The target is an EutN/CcmL family microcompartment protein from Bacillota: MKIARVVGTVVCVQKEAALQGIKLMVMQPLDAALRADGPLYIAADGTGQAGRGDTVVVVHKGDAPLAFARDGVPVDASIIGIVDESSIQQLLMASAMEG

The starting binder is a nanobody: QVQLVESGGGLVQAGGSLRLSCAASGRTSNVVFVGWFRQAQGKEREFVATILWSGSTTYYTNSVKGRFTISRDDATNTVYLQMNSLKPEDTAIYYCAALEVSDEITPQLAEQYNYWGQGTQVTVSS

Co-folded model of the target and the binder:
């Protein structure tokens, strides 16, 4: 499982039938320190509630094949949860008092 | 700032093939799609094909499905358009374009693409 930030949405002019009702999101992958960690990618929003600016938990197709098995969706990743970025970042920052 | 350099255009007989290349350089960290648009003389620029920069998701206009294939080479930051079974109506200037992330993107709309190459002419003789 991976952490990412939602940085945009994709609206297609001609949507394939397998994508009907599925919101597609542009993802910035993040490392454990919530810094950008790789190129942007597309994920389906499995929660139905993710939006731009959210920090989310993402499963990739190889890690959770059941999330992708029934629809044949042409994406390799799905959002499965939304997390509170400030809580995670706050814990990491609390131990790093600056000199 | 993204720079795009197209190559591979030329003159070809109907039924023939060409492969266009688009080499991308500069800051590509916000690029989501790289695609191809074309403009025939006296017509508006139209969408041809686009590919997700960091994956395999593709979109094609209906008139090229089954004949054109867009692909990407990670090692060289290059996007290709393989054009097979070419027809005279494919004659146009082909432009490579890059789309950066924003709140809402529609990869089939030329107006949303931020960076453009200079274009390469494709001429298909009958």

The site is a largely hydrophobic stretch of target strands, including Val7 to Val10, Val26 and Ile42, bordered by loops carrying Val11 to Val13, Leu40, Arg52 and Asp76. Every change is made to the nanobody, and numbering runs sequentially along each chain. Nothing here was measured: all structures and outcomes are computed predictions.

## Step 1

Would Glu104 to Leu with Pro107 to Ser hurt binding? Yes, it is predicted to hurt badly. These CDR3 residues originally rest on target Val11 and Val10. The variant cannot be placed reliably, but losing proline's ring may loosen the loop.

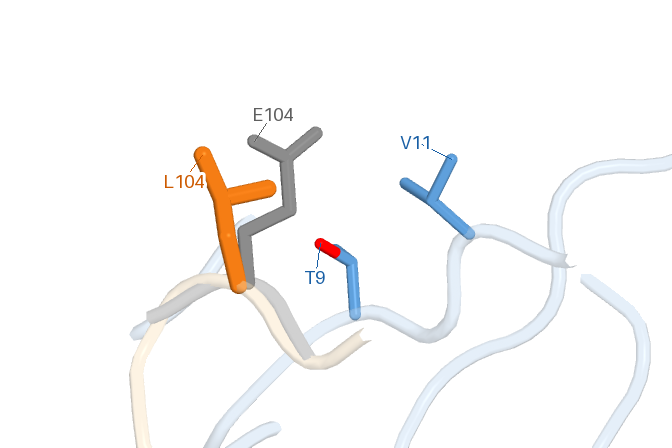
Glu104 to Leu overlaid on the earlier pose near target Thr9 and Val11, with the old side chain gray, the new orange and target residues blue. The close-ups each come from a single predicted structure, whose polar contacts are dashed; only those that persist from model to model count as bonds in the text.

## Step 2

A colleague expects Leu52 to Trp with Asp103 to Tyr to bind more poorly. Is that so? Yes, the prediction agrees. Leu52 in CDR2 lies against target Ile42, while Asp103 in CDR3 forms a salt bridge with target Arg52. Tyrosine cannot supply that charge, and both rings may crowd the site, though the new pose is uncertain.

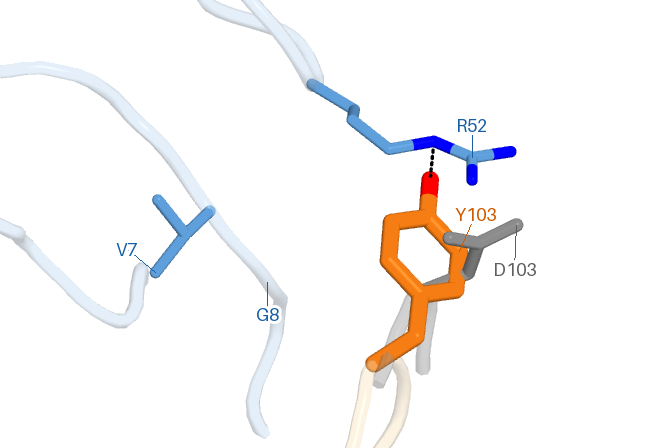
Asp103 to Tyr near target Val7, Gly8 and Arg52.

## Step 3

Does Ser29 to Ala with Ile105 to Leu strengthen or weaken the complex? Neither, in the model. Position 29 in CDR1 only grazes target Leu40 either way. Leu105 loses target Val26 but keeps Val10 and the backbone hydrogen bonds to target Thr9 and Val11, which may matter more. The starting sequence remains the working design.

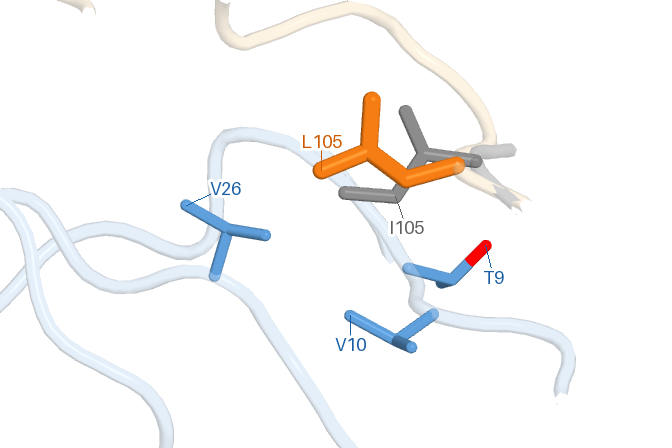
Ile105 to Leu beside target Thr9, Val10 and Val26.

## Step 4

Would Ser54 to Ile with Gln108 to Trp harm binding? Yes, a large loss is predicted. Ser54 touches target Pro39 and hydrogen-bonds to the target Leu40 backbone; Gln108 lies on target Val13. Either bulkier replacement may fit poorly, but no dependable pose emerges to show which.

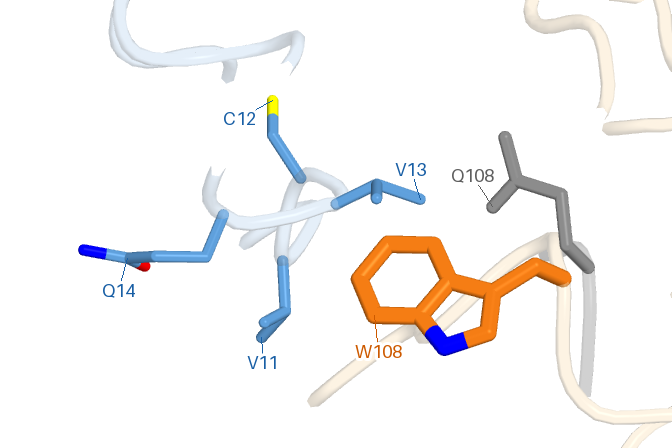
Gln108 to Trp near target Val11, Cys12, Val13 and Gln14.

## Step 5

Is my colleague right that Val32 to Tyr with Asp103 to Tyr binds less well? Yes, weaker binding is expected. Val32 in CDR1 normally meets target Val26, where a ring may be too large. The pose is unresolved, and Tyr103, now in two weaker variants, is suspect but untested alone.

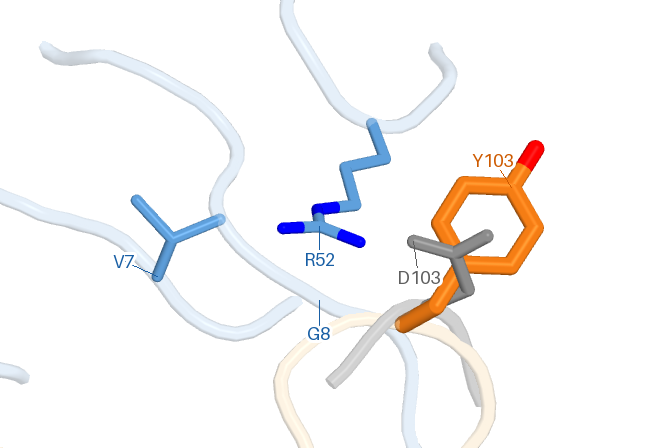
Asp103 to Tyr beside target Val7, Gly8 and Arg52.

## Step 6

Does Leu52 to Ser with Asp103 to Asn strengthen or weaken the complex? It is predicted to strengthen it. Asn103 replaces the salt bridge to target Arg52 with a hydrogen bond and keeps its backbone bonds to target Thr9, so the charge appears dispensable. Ser52 only brushes target Ile42, and Ser54 shifts from target Pro39 and Leu40 to Tyr41. These contacts do not clearly explain the gain. Both changes enter the working design.

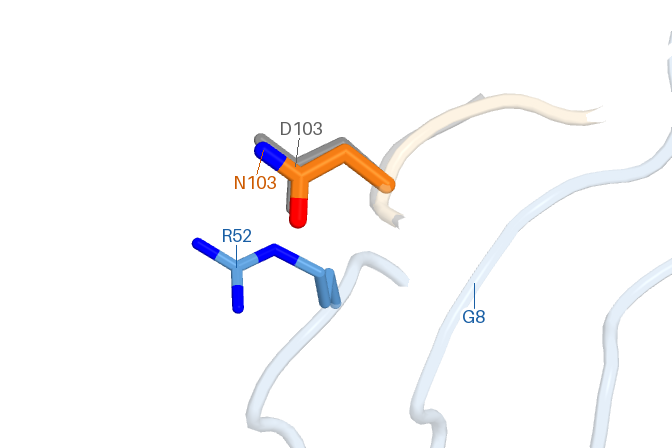
Asp103 to Asn near target Gly8 and Arg52.

## Step 7

Would Pro107 to Leu with Gln108 to Met hurt binding? Yes, severely, according to the model. Leu107 still covers target Val10 and adds a backbone bond to target Val11, but Met108 leaves target Val13. Thr106 loses its bond to target Val11, and Leu109 also leaves Val13, suggesting that this part of CDR3 slips.

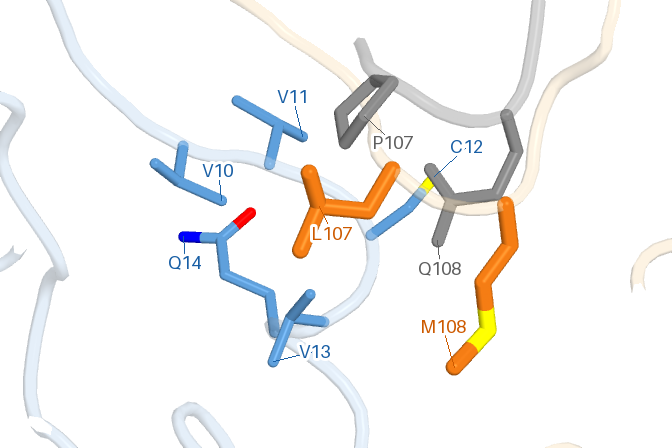
Pro107 to Leu and Gln108 to Met along target Val10 to Gln14.

## Step 8

My colleague suspects that Val32 to Ile with Thr106 to Trp weakens binding. Does it? Yes, the predicted drop is large. Val32 contacts target Val26, and Thr106 both touches and hydrogen-bonds to target Val11. Tryptophan lacks threonine's small hydroxyl group, a possible cause, though the new contacts cannot be trusted.

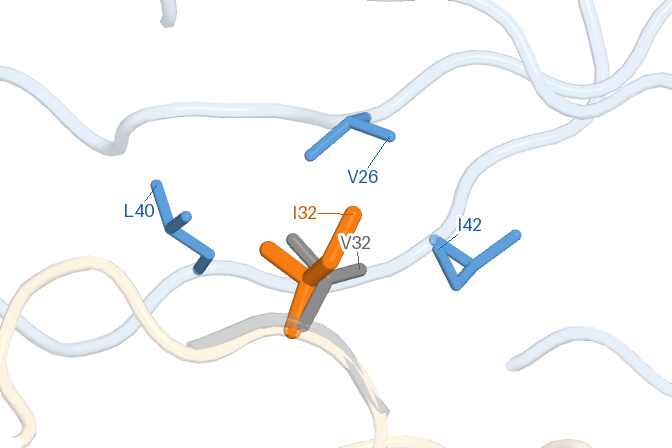
Val32 to Ile overlaid on the earlier pose near target Val26, Leu40 and Ile42.

## Step 9

Does Phe33 to Asp with Ser102 to Ala strengthen or weaken the complex? It weakens it greatly in the prediction, leaving no clear pose. Phe33 in CDR1 normally presses on target Ile42, whereas Ser102 only skims target Val7 to Thr9. A charge on that oily surface is plausibly costly.

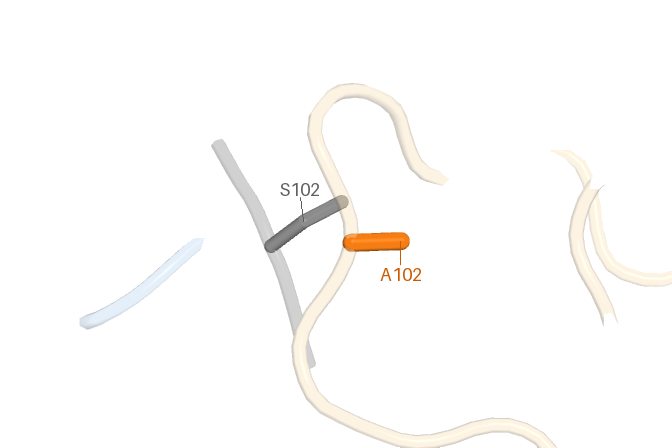
Ser102 to Ala overlaid on the earlier pose, with no target residue close enough to draw.

## Step 10

Would Ser56 to Lys with Asn103 to Ser hurt binding? No, likely no real effect. Lys56 in CDR2 still touches target Asp76, and Ser103 still touches target Arg52, but each loses its hydrogen bond to that partner. The backbone bonds to target Thr9 survive and may be what counts. The working design stays as it is.

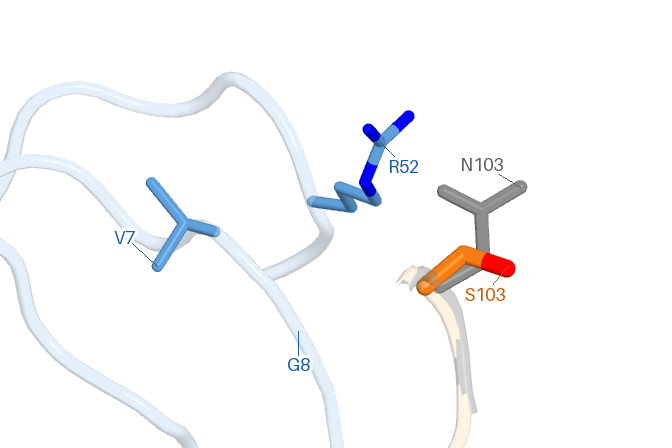
Asn103 to Ser near target Val7, Gly8 and Arg52.

## Step 11

Does Phe33 to Pro with Tyr59 to Gly bind more poorly, as my colleague thinks? Yes, far more poorly by prediction. The original rings cover target Ile42 and Cys12 respectively. Removing both probably strips away useful packing, although the variant's placement is uncertain.

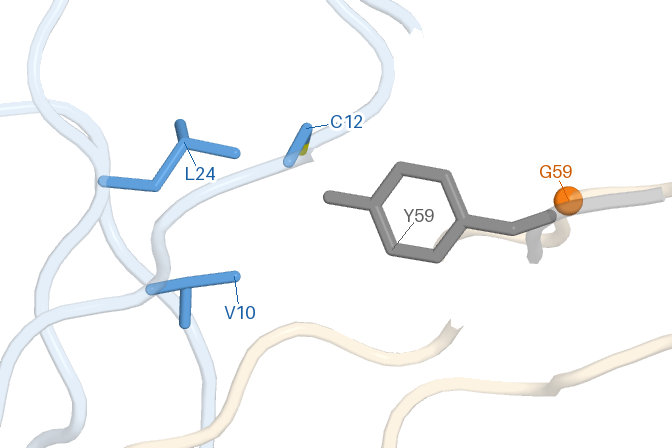
Tyr59 to Gly overlaid on the earlier pose near target Val10, Cys12 and Leu24.

## Step 12

Does Ile105 to Leu with Leu109 to Phe strengthen or weaken the complex? The model says neither. Leu105 gives up target Val10 but holds its backbone bonds, while Phe109 takes over on target Val13. Phe33 now reaches target Val10, perhaps compensating. Neither change is kept.

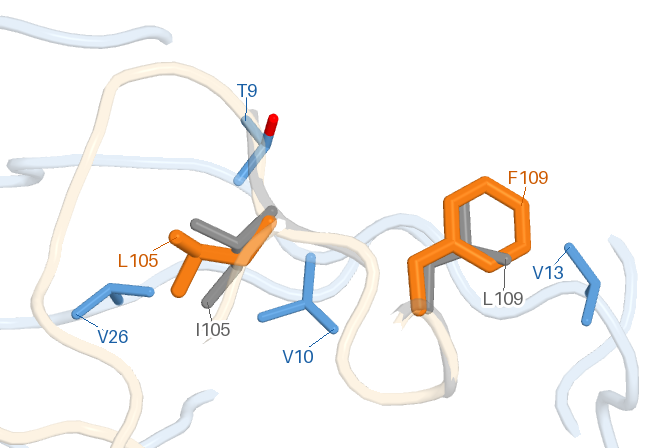
Ile105 to Leu and Leu109 to Phe among target Thr9, Val10, Val13 and Val26.

## Step 13

Would Phe33 to Val with Ser54 to Met hurt binding? Yes, it is expected to. Val33 scarcely reaches target Ile42, while Met54 keeps target Tyr41 and adds Asp76. New hydrogen bonds appear elsewhere, yet all three replacements of Phe33 accompany losses, suggesting that its ring matters.

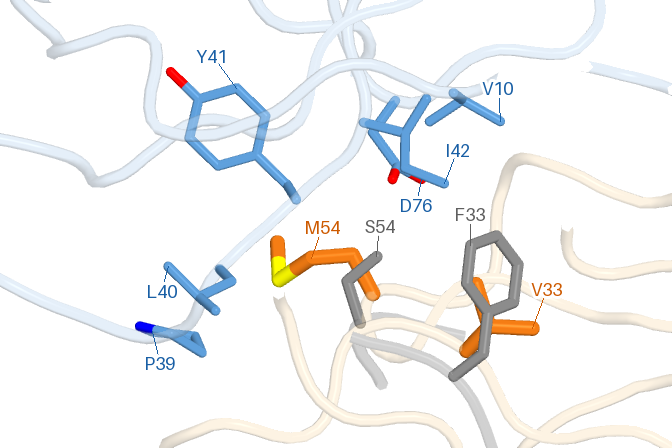
Ser54 to Met and Phe33 to Val among target Val10, Pro39 to Ile42 and Asp76.

## Step 14

Is my colleague right that Ser56 to Asp with Ile105 to Val binds more poorly? No, it is predicted to bind more strongly. Asp56 leaves target Asp76 to touch target Tyr41 and hydrogen-bond to the target Ile42 backbone. The smaller Val105 preserves isoleucine's contacts. Val32 gains target Leu40, and Trp53 and Ser54 gain target Pro39, so CDR1 and CDR2 may sit more snugly. Both changes join the working design.

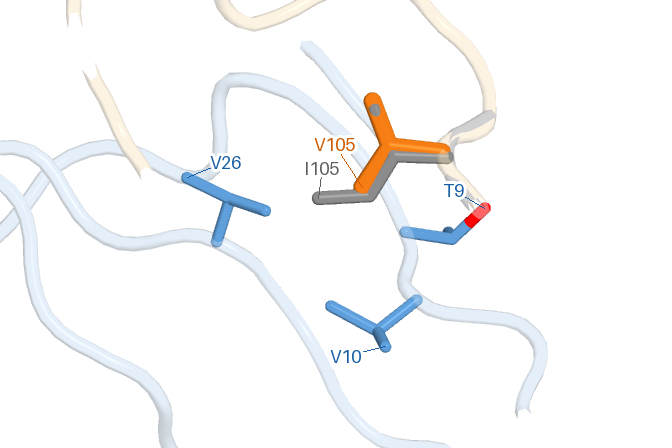
Ile105 to Val beside target Thr9, Val10 and Val26.

## Step 15

Does Glu104 to Pro with Val105 to Ile strengthen or weaken the complex? The model has it weakening sharply, with no reliable pose. Glu104 normally lies on target Val11. Isoleucine served at 105 earlier, so proline is the likelier cause, perhaps distorting the backbone that pairs with target Thr9 and Val11.

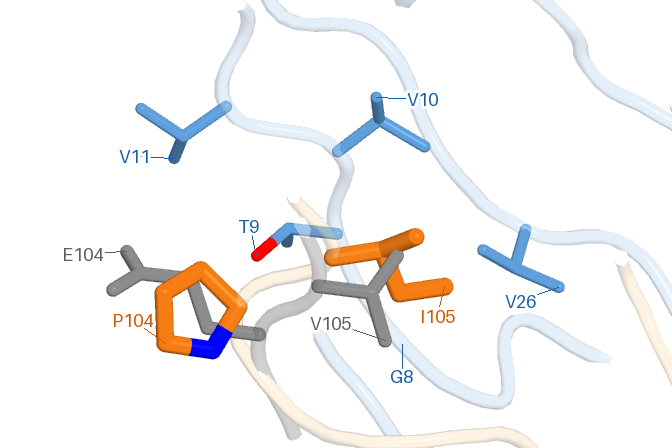
Val105 to Ile and Glu104 to Pro overlaid on the earlier pose near target Gly8 to Val11 and Val26.

## Step 16

Would Ser29 to Phe with Ser54 to Gly hurt binding? No, it should actually help, the model says. Phe29 makes only glancing contact with target Leu40. Gly54 sheds serine's packing on target Pro39 and Tyr41 but retains the backbone-to-backbone bond with Leu40. Asp56 now bonds through its backbone to target Asp76, despite their like charges. Glycine may ease the CDR2 turn, though neither change is isolated. The working design takes both.

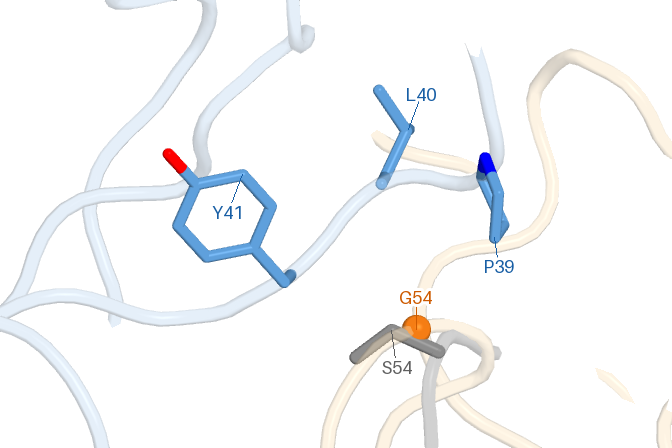
Ser54 to Gly beside target Pro39, Leu40 and Tyr41.

## Step 17

My colleague thinks Gly55 to Phe with Asp56 to Asn binds less well. Do you agree? Yes, and so does the prediction. Phe55 gains packing on target Tyr41 and His60, and Asn56 removes the like-charge pairing with target Asp76. However, the backbone bond to Asp76 disappears, and the turn may need glycine's flexibility.

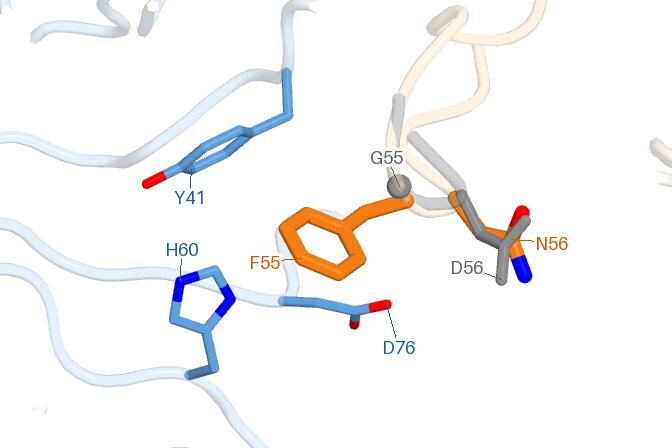
Gly55 to Phe and Asp56 to Asn near target Tyr41, His60 and Asp76.

## Step 18

Does Ser102 to Pro with Val105 to Ile strengthen or weaken the complex? It is predicted to weaken it greatly. Ile105 adds contact with target Val26, but Pro102 draws away from target Thr9, and Asn103 loses one backbone bond to that residue. Proline probably bends the paired segment out of line.

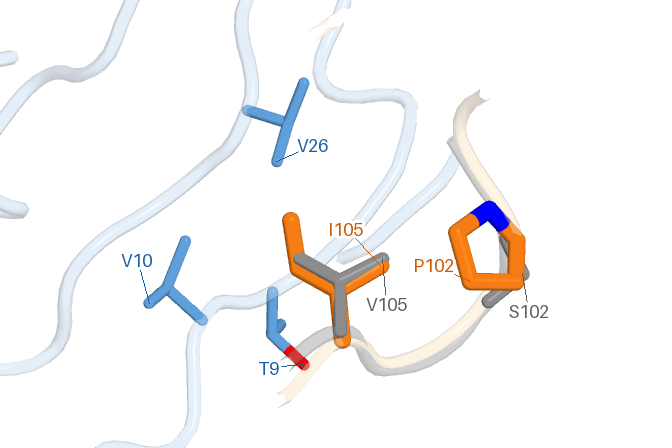
Val105 to Ile and Ser102 to Pro near target Thr9, Val10 and Val26.

## What the target favors

The best design, from step 16, carries Phe29, Ser52, Gly54, Asp56, Asn103 and Val105. Its interface is modelled with confidence, and it is predicted to bind far better than the start: QVQLVESGGGLVQAGGSLRLSCAASGRTFNVVFVGWFRQAQGKEREFVATISWGGDTTYYTNSVKGRFTISRDDATNTVYLQMNSLKPEDTAIYYCAALEVSNEVTPQLAEQYNYWGQGTQVTVSS

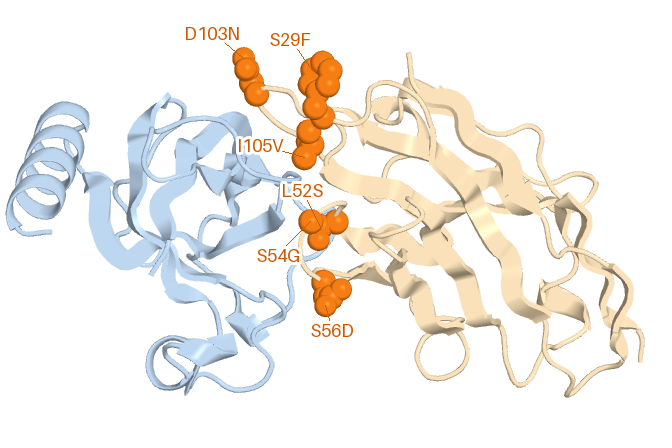
The final complex, with the target pale blue, the binder pale orange and side chains that differ from the start as orange spheres.

The predictions favor a CDR3 whose backbone pairs with target Thr9 and Val11 through binder positions 103 and 105. They suit a small polar residue at 103, beside target Arg52, and an aliphatic one at 105, with Thr106 and Pro107 holding the loop against target Val11 and Val10. Hydrophobic cover comes from binder Val32 and Val101 on target Val26 and Leu40, Phe33 on target Ile42, Tyr59 on target Cys12, and Gln108 and Leu109 on target Val13. In CDR2, the favored turn is compact, with Ser52, Gly54, Gly55 and Asp56.

Since every change came with a partner, the cautions are inferences: avoid proline at 102 or 104, large rings at 103 or 106, bulky side chains at 54 or 55, and the loss of Phe33 or Pro107.